# Variants of a minibinder against an Rrf2 family regulator

The target is an Rrf2 family transcriptional regulator from Bacteroidota.

Target sequence: MKINTKVRYGLRAMIEISISNSSSGIQQKEISANQDIPLNYLDSIITGLRNAGLIVNYSGKSSGYILTKSAAEISVYDVYRAFEPELTLVNCSCPGNECKKINICPTKDYWFELNNTIKTQMMSTTLFDLITNNN

Starting minibinder sequence: SDVNEVARIARELKRQGYVKELRRLLRAAKYVVKYASDEAESLLEYFIRSHPVFNTPRFKRALLEVAKDKGAIEELIEKLKEVLQ

Modelled complex:
């Protein structure tokens, strides 16, 4: 499994926005410079984050970006879902009928439990946790 | 004072080996005062719930009183730096 580059950069952009001391939000150019994200790539990331309802412009199109809610209310999974469908490690963990052996597969419950463990950790880890729990 | 109470408990927790947890508390206090002072009480309450070593009635009461005043949080930051030196 490989985490999408948009998710990784999206998390870094969200951290940068959350630690901005600007009353009018942080400009896209500043996020790009501070987090070493190419500006044109960051544009697609910002669009995804806005469409997911995680950030807004402070007052208008050329204003900076701010979070729509507390850093303790935005999970890693919220950022993941801005760029990816629901986390699924194996097709057998999808609802219903994608694996013909789902009723007799000795490993099925293990993969479903691992998928839920990873998803739960992403859902319970907030931006505030990332900021405060790192060295 | 409530700052002194938090600092006293922090020194005891350091003696018990909770250095990583105390560094996290210091980072939480710094974030709150610099970036989210209007959310200080709610963020520090969230922090206590997220870190069981701090989730005792005495520590919770004292920390949440400190959270009501930015100057008290700034004073706590300085005392936590001393504890962790």
């Amino acid at each position: 499994m490989k985490i999408n580059t948009k998710v990784r950069y999206g998390l870094r952009a969200m951290i940068e926005i959350s630690i901005s001391n600007s009353s009018s939000g942080i400009q896209q150019k500043e996020i790009s410079a501070n987090q070493d994200i190419p500006l044109n790539y960051l544009d697609s990331i910002i669009t995804g984050l806005r469409n997911a309802g995680l950030i807004v412009n402070y007052s208008g199109k050329s204003s900076g970006y701010i979070l729509t809610k507390s850093a303790a209310e935005i999970s890693v999974y919220d950022v993941y879902r801005a760029f990816e469908p629901e986390l699924t490690l194996v097709n057998c963990s999808c609802p219903g009928n994608e694996c013909k052996k789902i009723n007799i597969c000795p490993t099925k419950d293990y993969w479903f439990e691992l998928n839920n463990t990873i998803k739960t950790q992403m859902m319970s880890t907030t931006l505030f946790d990332l900021i405060t729990n790192n060295n | 004072s409530d700052v002194n109470e938090v600092a006293r408990i922090a020194r005891e927790l350091k003696r018990q080996g909770y250095v990583k947890e105390l560094r996290r508390l210091l980072r939480a206090a710094k974030y709150v005062v610099k970036y989210a002072s209007d959310e200080a009480e709610s963020l520090l309450e969230y922090f206590i719930r997220s870190h069981p070593v701090f989730n005792t009635p005495r520590f919770k009461r004292a920390l949440l009183e400190v959270a009501k005043d930015k100057g008290a949080i700034e004073e706590l930051i300085e005392k936590l730096k001393e504890v962790l030196q």

All structures and effects on binding described here are computed predictions, not laboratory measurements.

## Helices 2 and 3 around target Phe128

The first candidate carries Y46E in binder helix 3. Tyr46 lies against target Ala72, Phe128 and Asp129 and hydrogen-bonds to Thr126 and Asp129. The predicted effect on binding, judged against the starting design, is a large reduction. The variant has no reliable placement on the target, probably because glutamate removes the aromatic surface and brings a negative charge toward Asp129. The starting design remains the running best.

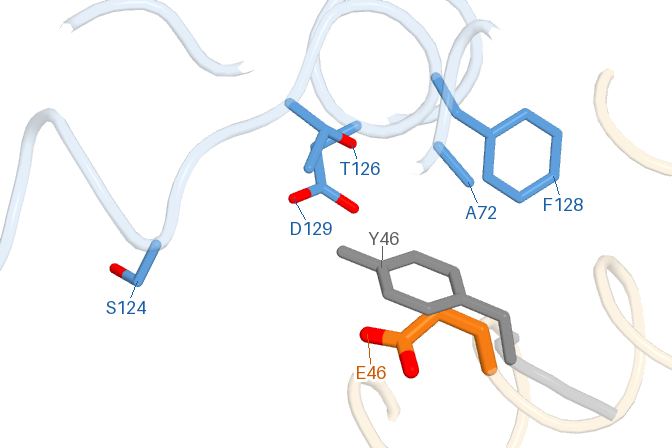
Y46E near target Ala72, Thr126, Phe128 and Asp129, with the old side chain gray, the new one orange and target residues blue. Dashes in these pictures mark polar contacts in a single prediction; the text follows the consensus of the predictions, so the two can differ.

L43F alters the same helix, where binder Leu43 rests on target Phe128. This replacement is expected to weaken the complex greatly and is not kept. No dependable bound arrangement emerges. Both side chains are hydrophobic, so the likely difficulty is shape: a larger, rigid ring may not fit where leucine does.

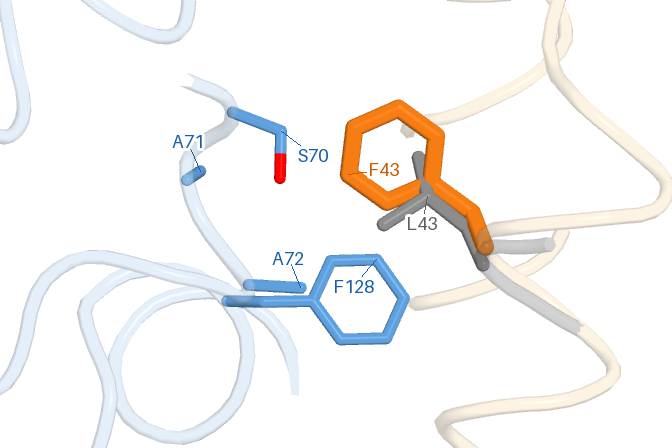
L43F beside target Ser70, Ala71, Ala72 and Phe128.

In binder helix 2, Y31N replaces a tyrosine that contacts target Ile19, Phe128 and Ile131 and hydrogen-bonds to the backbone of Ser18. The candidate is likely a poorer binder than the running best and is set aside. Its position on the target is uncertain, but a short, polar asparagine presumably cannot cover these hydrophobic residues as a ring does.

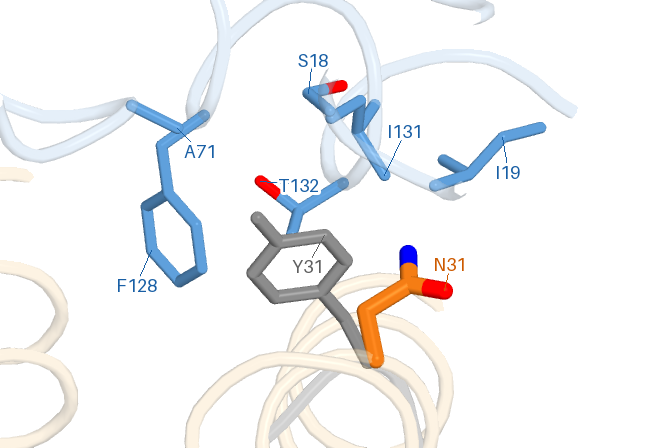
Y31N, laid onto the earlier design's pose, with target Ser18, Ile19, Phe128 and Ile131.

## Helix 2 and the target's C-terminal end

R24K exchanges one positive residue for another where binder Arg24 leans on target Asn133. Benchmarked against the running best, the variant ranks about equally for predicted binding and is not adopted. Lys24 keeps the contact with Asn133. Elsewhere, the hydrogen bond from binder Glu39 to target Ser70 disappears, with no evident net cost.

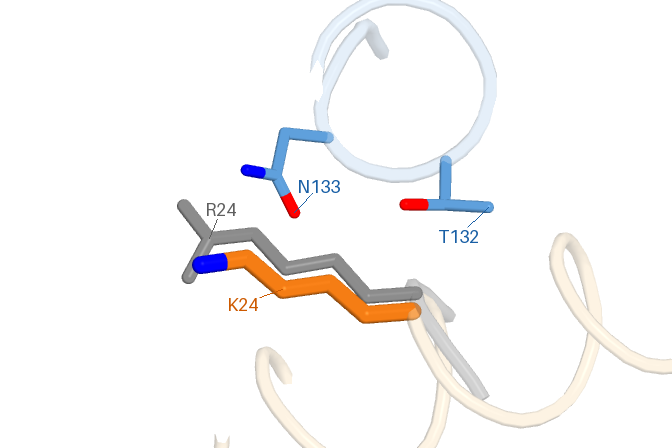
R24K next to target Thr132 and Asn133.

R24P puts proline in place of the same arginine beside target Asn133. Its computed effect on binding is roughly neutral, and Arg24 stays. Pro24 only grazes target Thr132 and Asn133. Since both the charge and most of the contact can go, this position appears to contribute little.

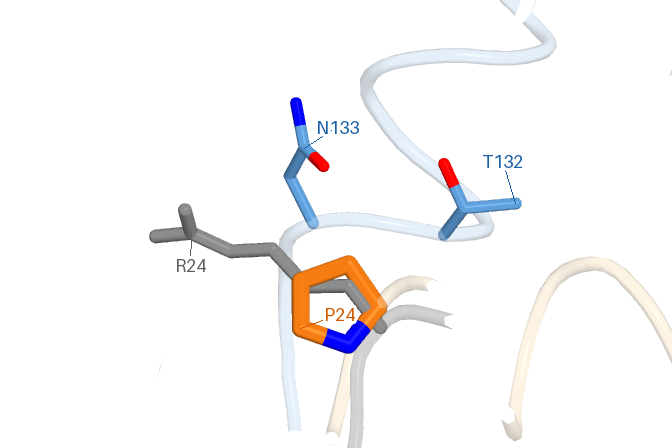
R24P next to target Thr132 and Asn133.

R27N shortens binder Arg27, which hydrogen-bonds to the backbone of target Thr132 and lies along Thr132, Asn134 and Asn135. The replacement is expected to strengthen the complex, and this candidate becomes the running best. Asn27 gives up the packing against Asn134 and Asn135, retains the interactions with Thr132 and adds a hydrogen bond to the Asn134 backbone. A compact amide may match this stretch of main chain while losing less freedom of motion than arginine.

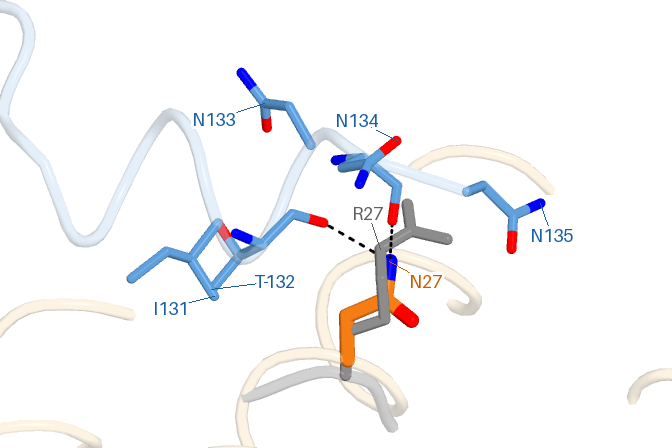
R27N with the target segment from Ile131 to Asn135.

## Helix 2 and the adjoining loop

Y31F removes only the hydroxyl of binder Tyr31, the residue that bonds to the target's Ser18 backbone and covers Ile19, Phe128 and Ile131. The result is likely a poorer binder than the running best, so tyrosine is retained. Phe31 preserves the hydrophobic contacts but loses the hydrogen bond, which suggests that the hydroxyl contributes in its own right.

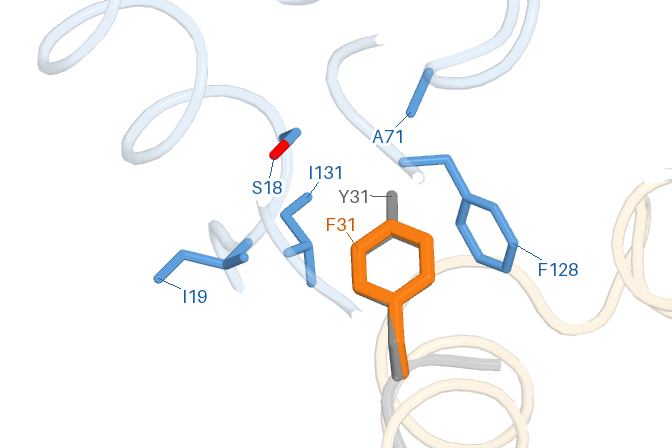
Y31F among target Ser18, Ile19, Phe128 and Ile131.

N27S trims binder Asn27, which touches target Thr132 and bonds to the backbone of Thr132 and Asn134. Against the running best, the variant ranks lower for predicted binding, and Asn27 stays. Ser27 still meets Thr132, but the hydrogen bonds are gone. Serine seems too short to reach backbone groups available to asparagine and, in part, to arginine.

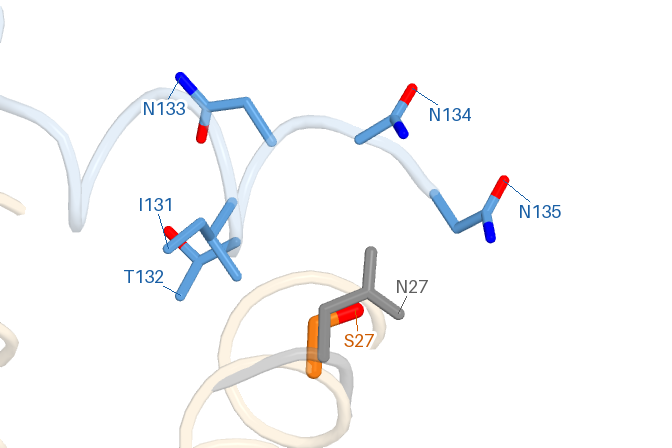
N27S with the target segment from Ile131 to Asn135.

E39H lies in the binder loop between helices 2 and 3, where Glu39 hydrogen-bonds to target Ser70. The modelled effect on binding is a reduction, and the replacement is dropped. His39 makes no lasting contact with the target. The missing bond is a plausible cause, although R24K loses it without a clear penalty, so glutamate's charge or its fit in the loop may also matter.

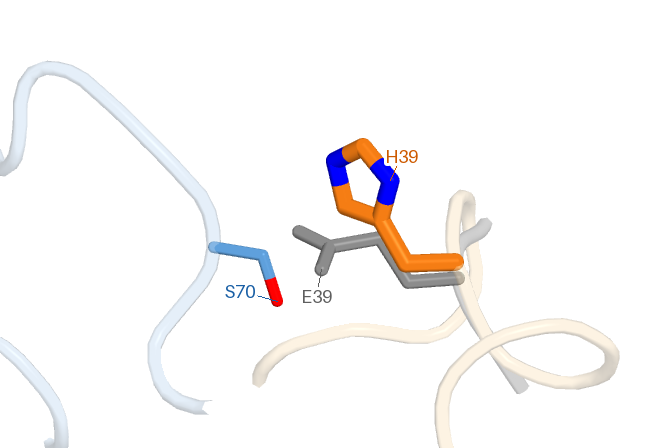
E39H near target Ser70.

A28S adds a hydroxyl to binder Ala28, which sits against target Thr132. This is expected to weaken the complex and is not carried forward. Ser28 contacts target Phe128 instead, while binder Phe47 loses its own contact with that ring. Even a small polar addition may therefore disturb the neighboring hydrophobic packing.

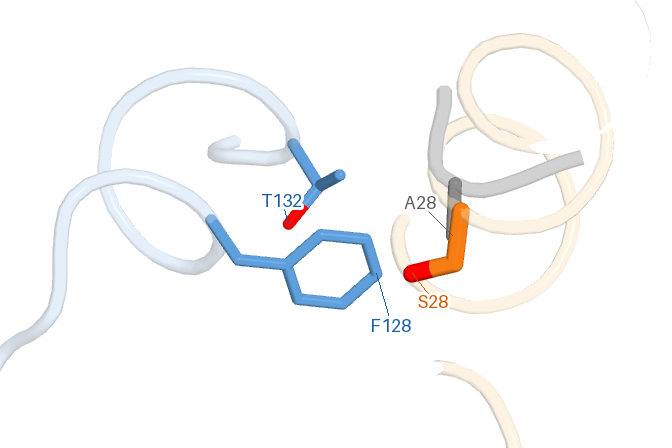
A28S beside target Phe128 and Thr132.

## Helix 3 opposite target Phe128 and Asp129

L43Y places tyrosine where binder Leu43 meets target Phe128. The candidate is likely a far poorer binder than the running best and is discarded. The prediction does not settle on a bound arrangement. As with phenylalanine, an aromatic ring probably takes up more room than this site offers.

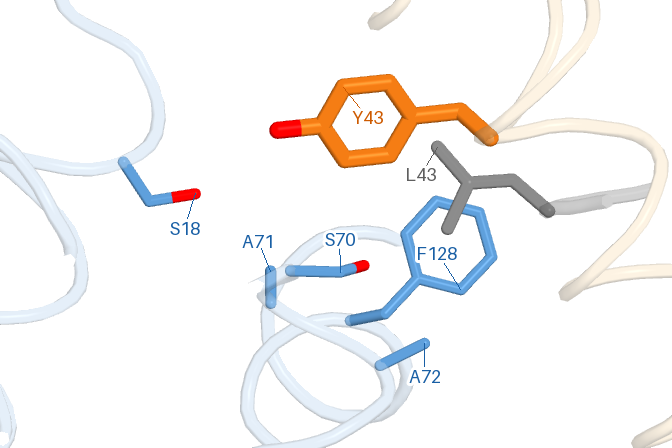
L43Y with target Ser18, Ser70, Ala71, Ala72 and Phe128.

S50K lengthens binder Ser50, a helix 3 residue that only brushes target Asp129. Benchmarked against the running best, the variant ranks far higher for predicted binding and takes its place, now carrying R27N+S50K. Lys50 forms a salt bridge with Asp129 and a hydrogen bond to the backbone of target Ser124. Lysine apparently spans a gap that serine cannot, delivering a positive group suited to both a carboxylate and a backbone carbonyl.

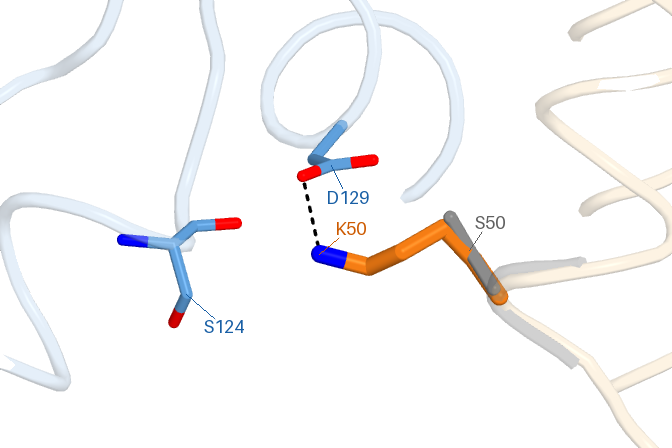
S50K with target Ser124 and Asp129.

## Side chains facing target Ile19 and Phe128

Y31K puts lysine in place of binder Tyr31, which lies over target Ile19, Phe128 and Ile131 and bonds to the Ser18 backbone. The predicted effect on binding is a large reduction, and the running best is unchanged. The variant cannot be placed on the target with any certainty. Lysine lacks the ring's flat surface, and burying its charge among hydrophobic residues is probably costly.

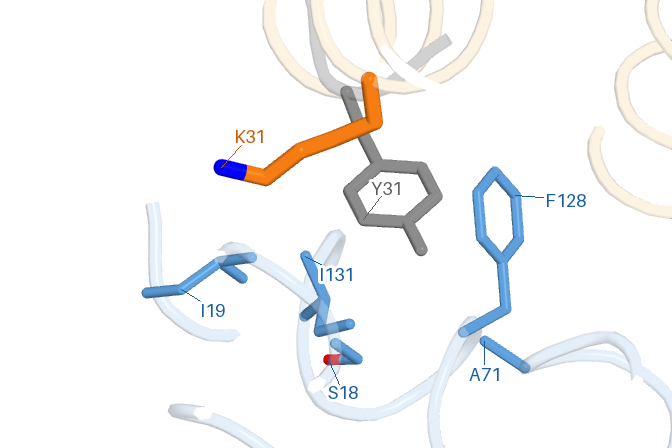
Y31K among target Ser18, Ile19, Phe128 and Ile131.

L43R introduces arginine at the contact between binder Leu43 and target Phe128. It is expected to weaken the complex severely, so leucine remains. No well-defined complex is obtained. Arginine is both longer than leucine and charged, and either property could be unsuitable in a confined, nonpolar site.

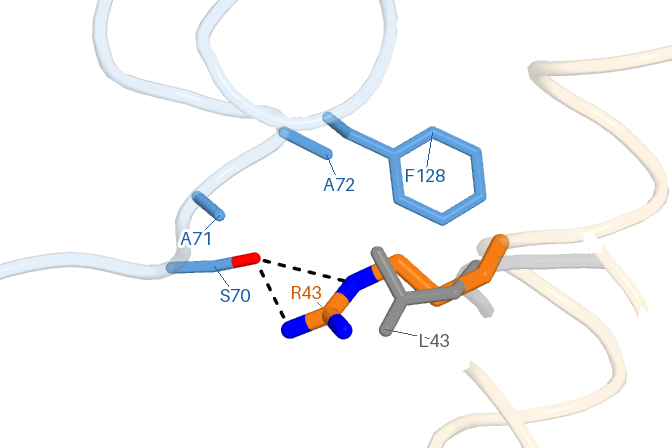
L43R beside target Ser70, Ala71, Ala72 and Phe128.

Y35V reduces the size of binder Tyr35, a helix 2 residue in contact with target Ile19, Ser20 and Asn21. The candidate is likely a better binder than the running best and succeeds it, carrying R27N+Y35V+S50K. Val35 touches only Asn21, so the contacts alone do not explain the gain. One possibility is that a smaller side chain sits more easily against this target loop.

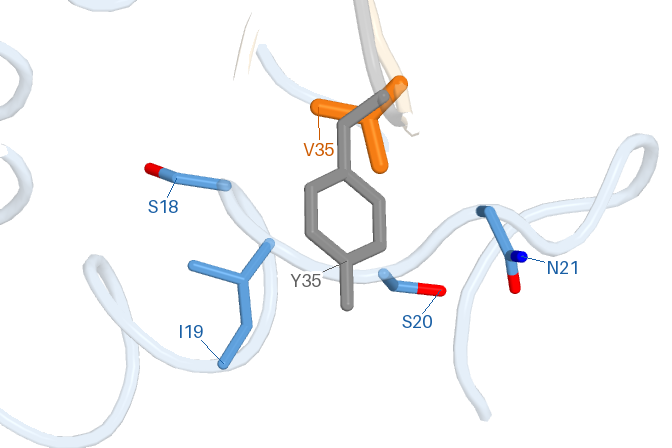
Y35V with target Ser18, Ile19, Ser20 and Asn21.

## Helix 3 and positions outside the interface

L80V shortens binder Leu80 in helix 5, which has no persistent contact with the target. The variant ranks about level with the running best for predicted binding and is not adopted. Val80 likewise stays clear of the target, consistent with a conservative change away from the interface.

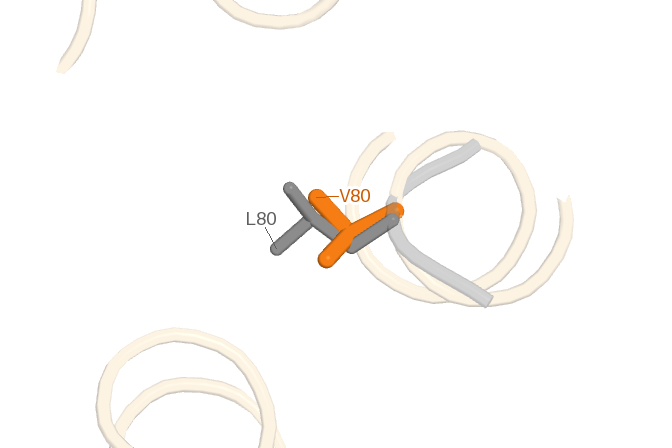
L80V, with no target residue close enough to be drawn.

Y46D replaces binder Tyr46, which contacts target Ala72, Phe128 and Asp129 and hydrogen-bonds to Thr126 and Asp129. Judged against the running best, the computed effect on binding is a large reduction, and tyrosine stays. Asp46 loses those interactions and sets its negative charge close to Asp129. Binder Val32 gains a contact with target Phe128, but binder Tyr31 and Lys50 lose their bonds to the target backbone at Ser18 and Ser124, respectively. Repulsion and the missing ring probably combine to shift the wider interface.

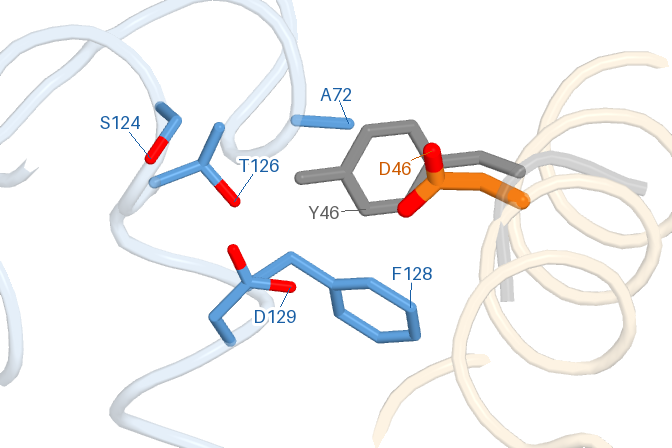
Y46D with target Ala72, Ser124, Thr126, Phe128 and Asp129.

S1G changes the binder's N-terminal serine, which makes no stable contact with the target. It is expected to leave the complex essentially unchanged and is not kept. Gly1 does not engage the target either, so this end of the chain appears to matter little.

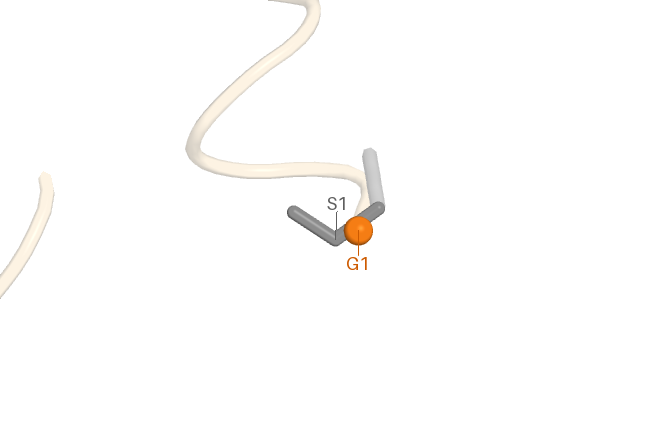
S1G, with no target residue near enough to be shown.

L43E places a carboxylate where binder Leu43 rests against target Phe128. The candidate is likely a much poorer binder than the running best and is rejected. Glu43 still touches Phe128 and adds a hydrogen bond to the backbone of target Ala71, so the contacts do not account for the loss. The cost of removing water from a charged group may outweigh the new bond.

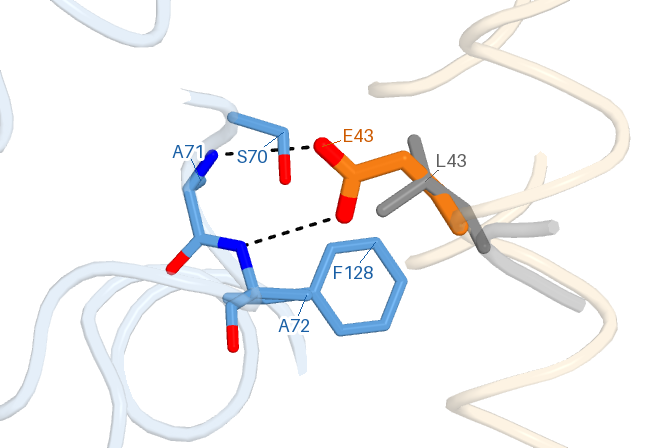
L43E beside target Ser70, Ala71, Ala72 and Phe128.

## The interface as a whole

The best design overall carries R27N+Y35V+S50K. It ranks far above the starting design for predicted binding, and its interface is modelled with confidence.

Final sequence: SDVNEVARIARELKRQGYVKELRRLLNAAKYVVKVASDEAESLLEYFIRKHPVFNTPRFKRALLEVAKDKGAIEELIEKLKEVLQ

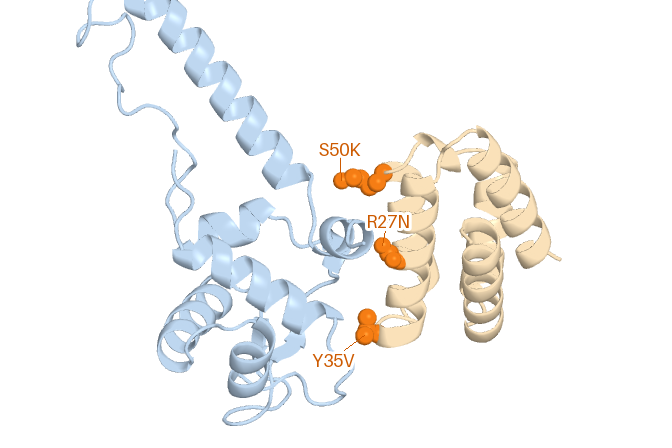
The final complex, with the target pale blue, the binder pale orange and the side chains changed by R27N+Y35V+S50K as orange spheres.

The predictions favor a binder that surrounds target Phe128 with well-fitted hydrophobic side chains, supplied here by Tyr31, Leu43, Tyr46 and Phe47. Binder position 43 favors leucine over every aromatic or charged alternative tried. Position 31 favors tyrosine, apparently for both its ring and its bond to the target's Ser18 backbone. Position 46 strongly favors tyrosine over acidic residues. Phe47 contacts target Phe128 and Thr132 in the final model, but no candidate tests it directly.

Around this core, the predictions favor polar side chains that reach their partners: lysine at binder position 50 for target Asp129 and Ser124, asparagine at 27 for the backbone of target Thr132 and Asn134, and glutamate over histidine at 39, near target Ser70. Valine is preferred to tyrosine at binder position 35 and alanine to serine at 28, while positions 1, 24 and 80 tolerate the replacements tried.

The predictions disfavor added bulk at binder position 43, charge against the target's hydrophobic patch, acidic residues beside target Asp129, and trimming side chains so far that their hydrogen bonds to the target backbone are lost.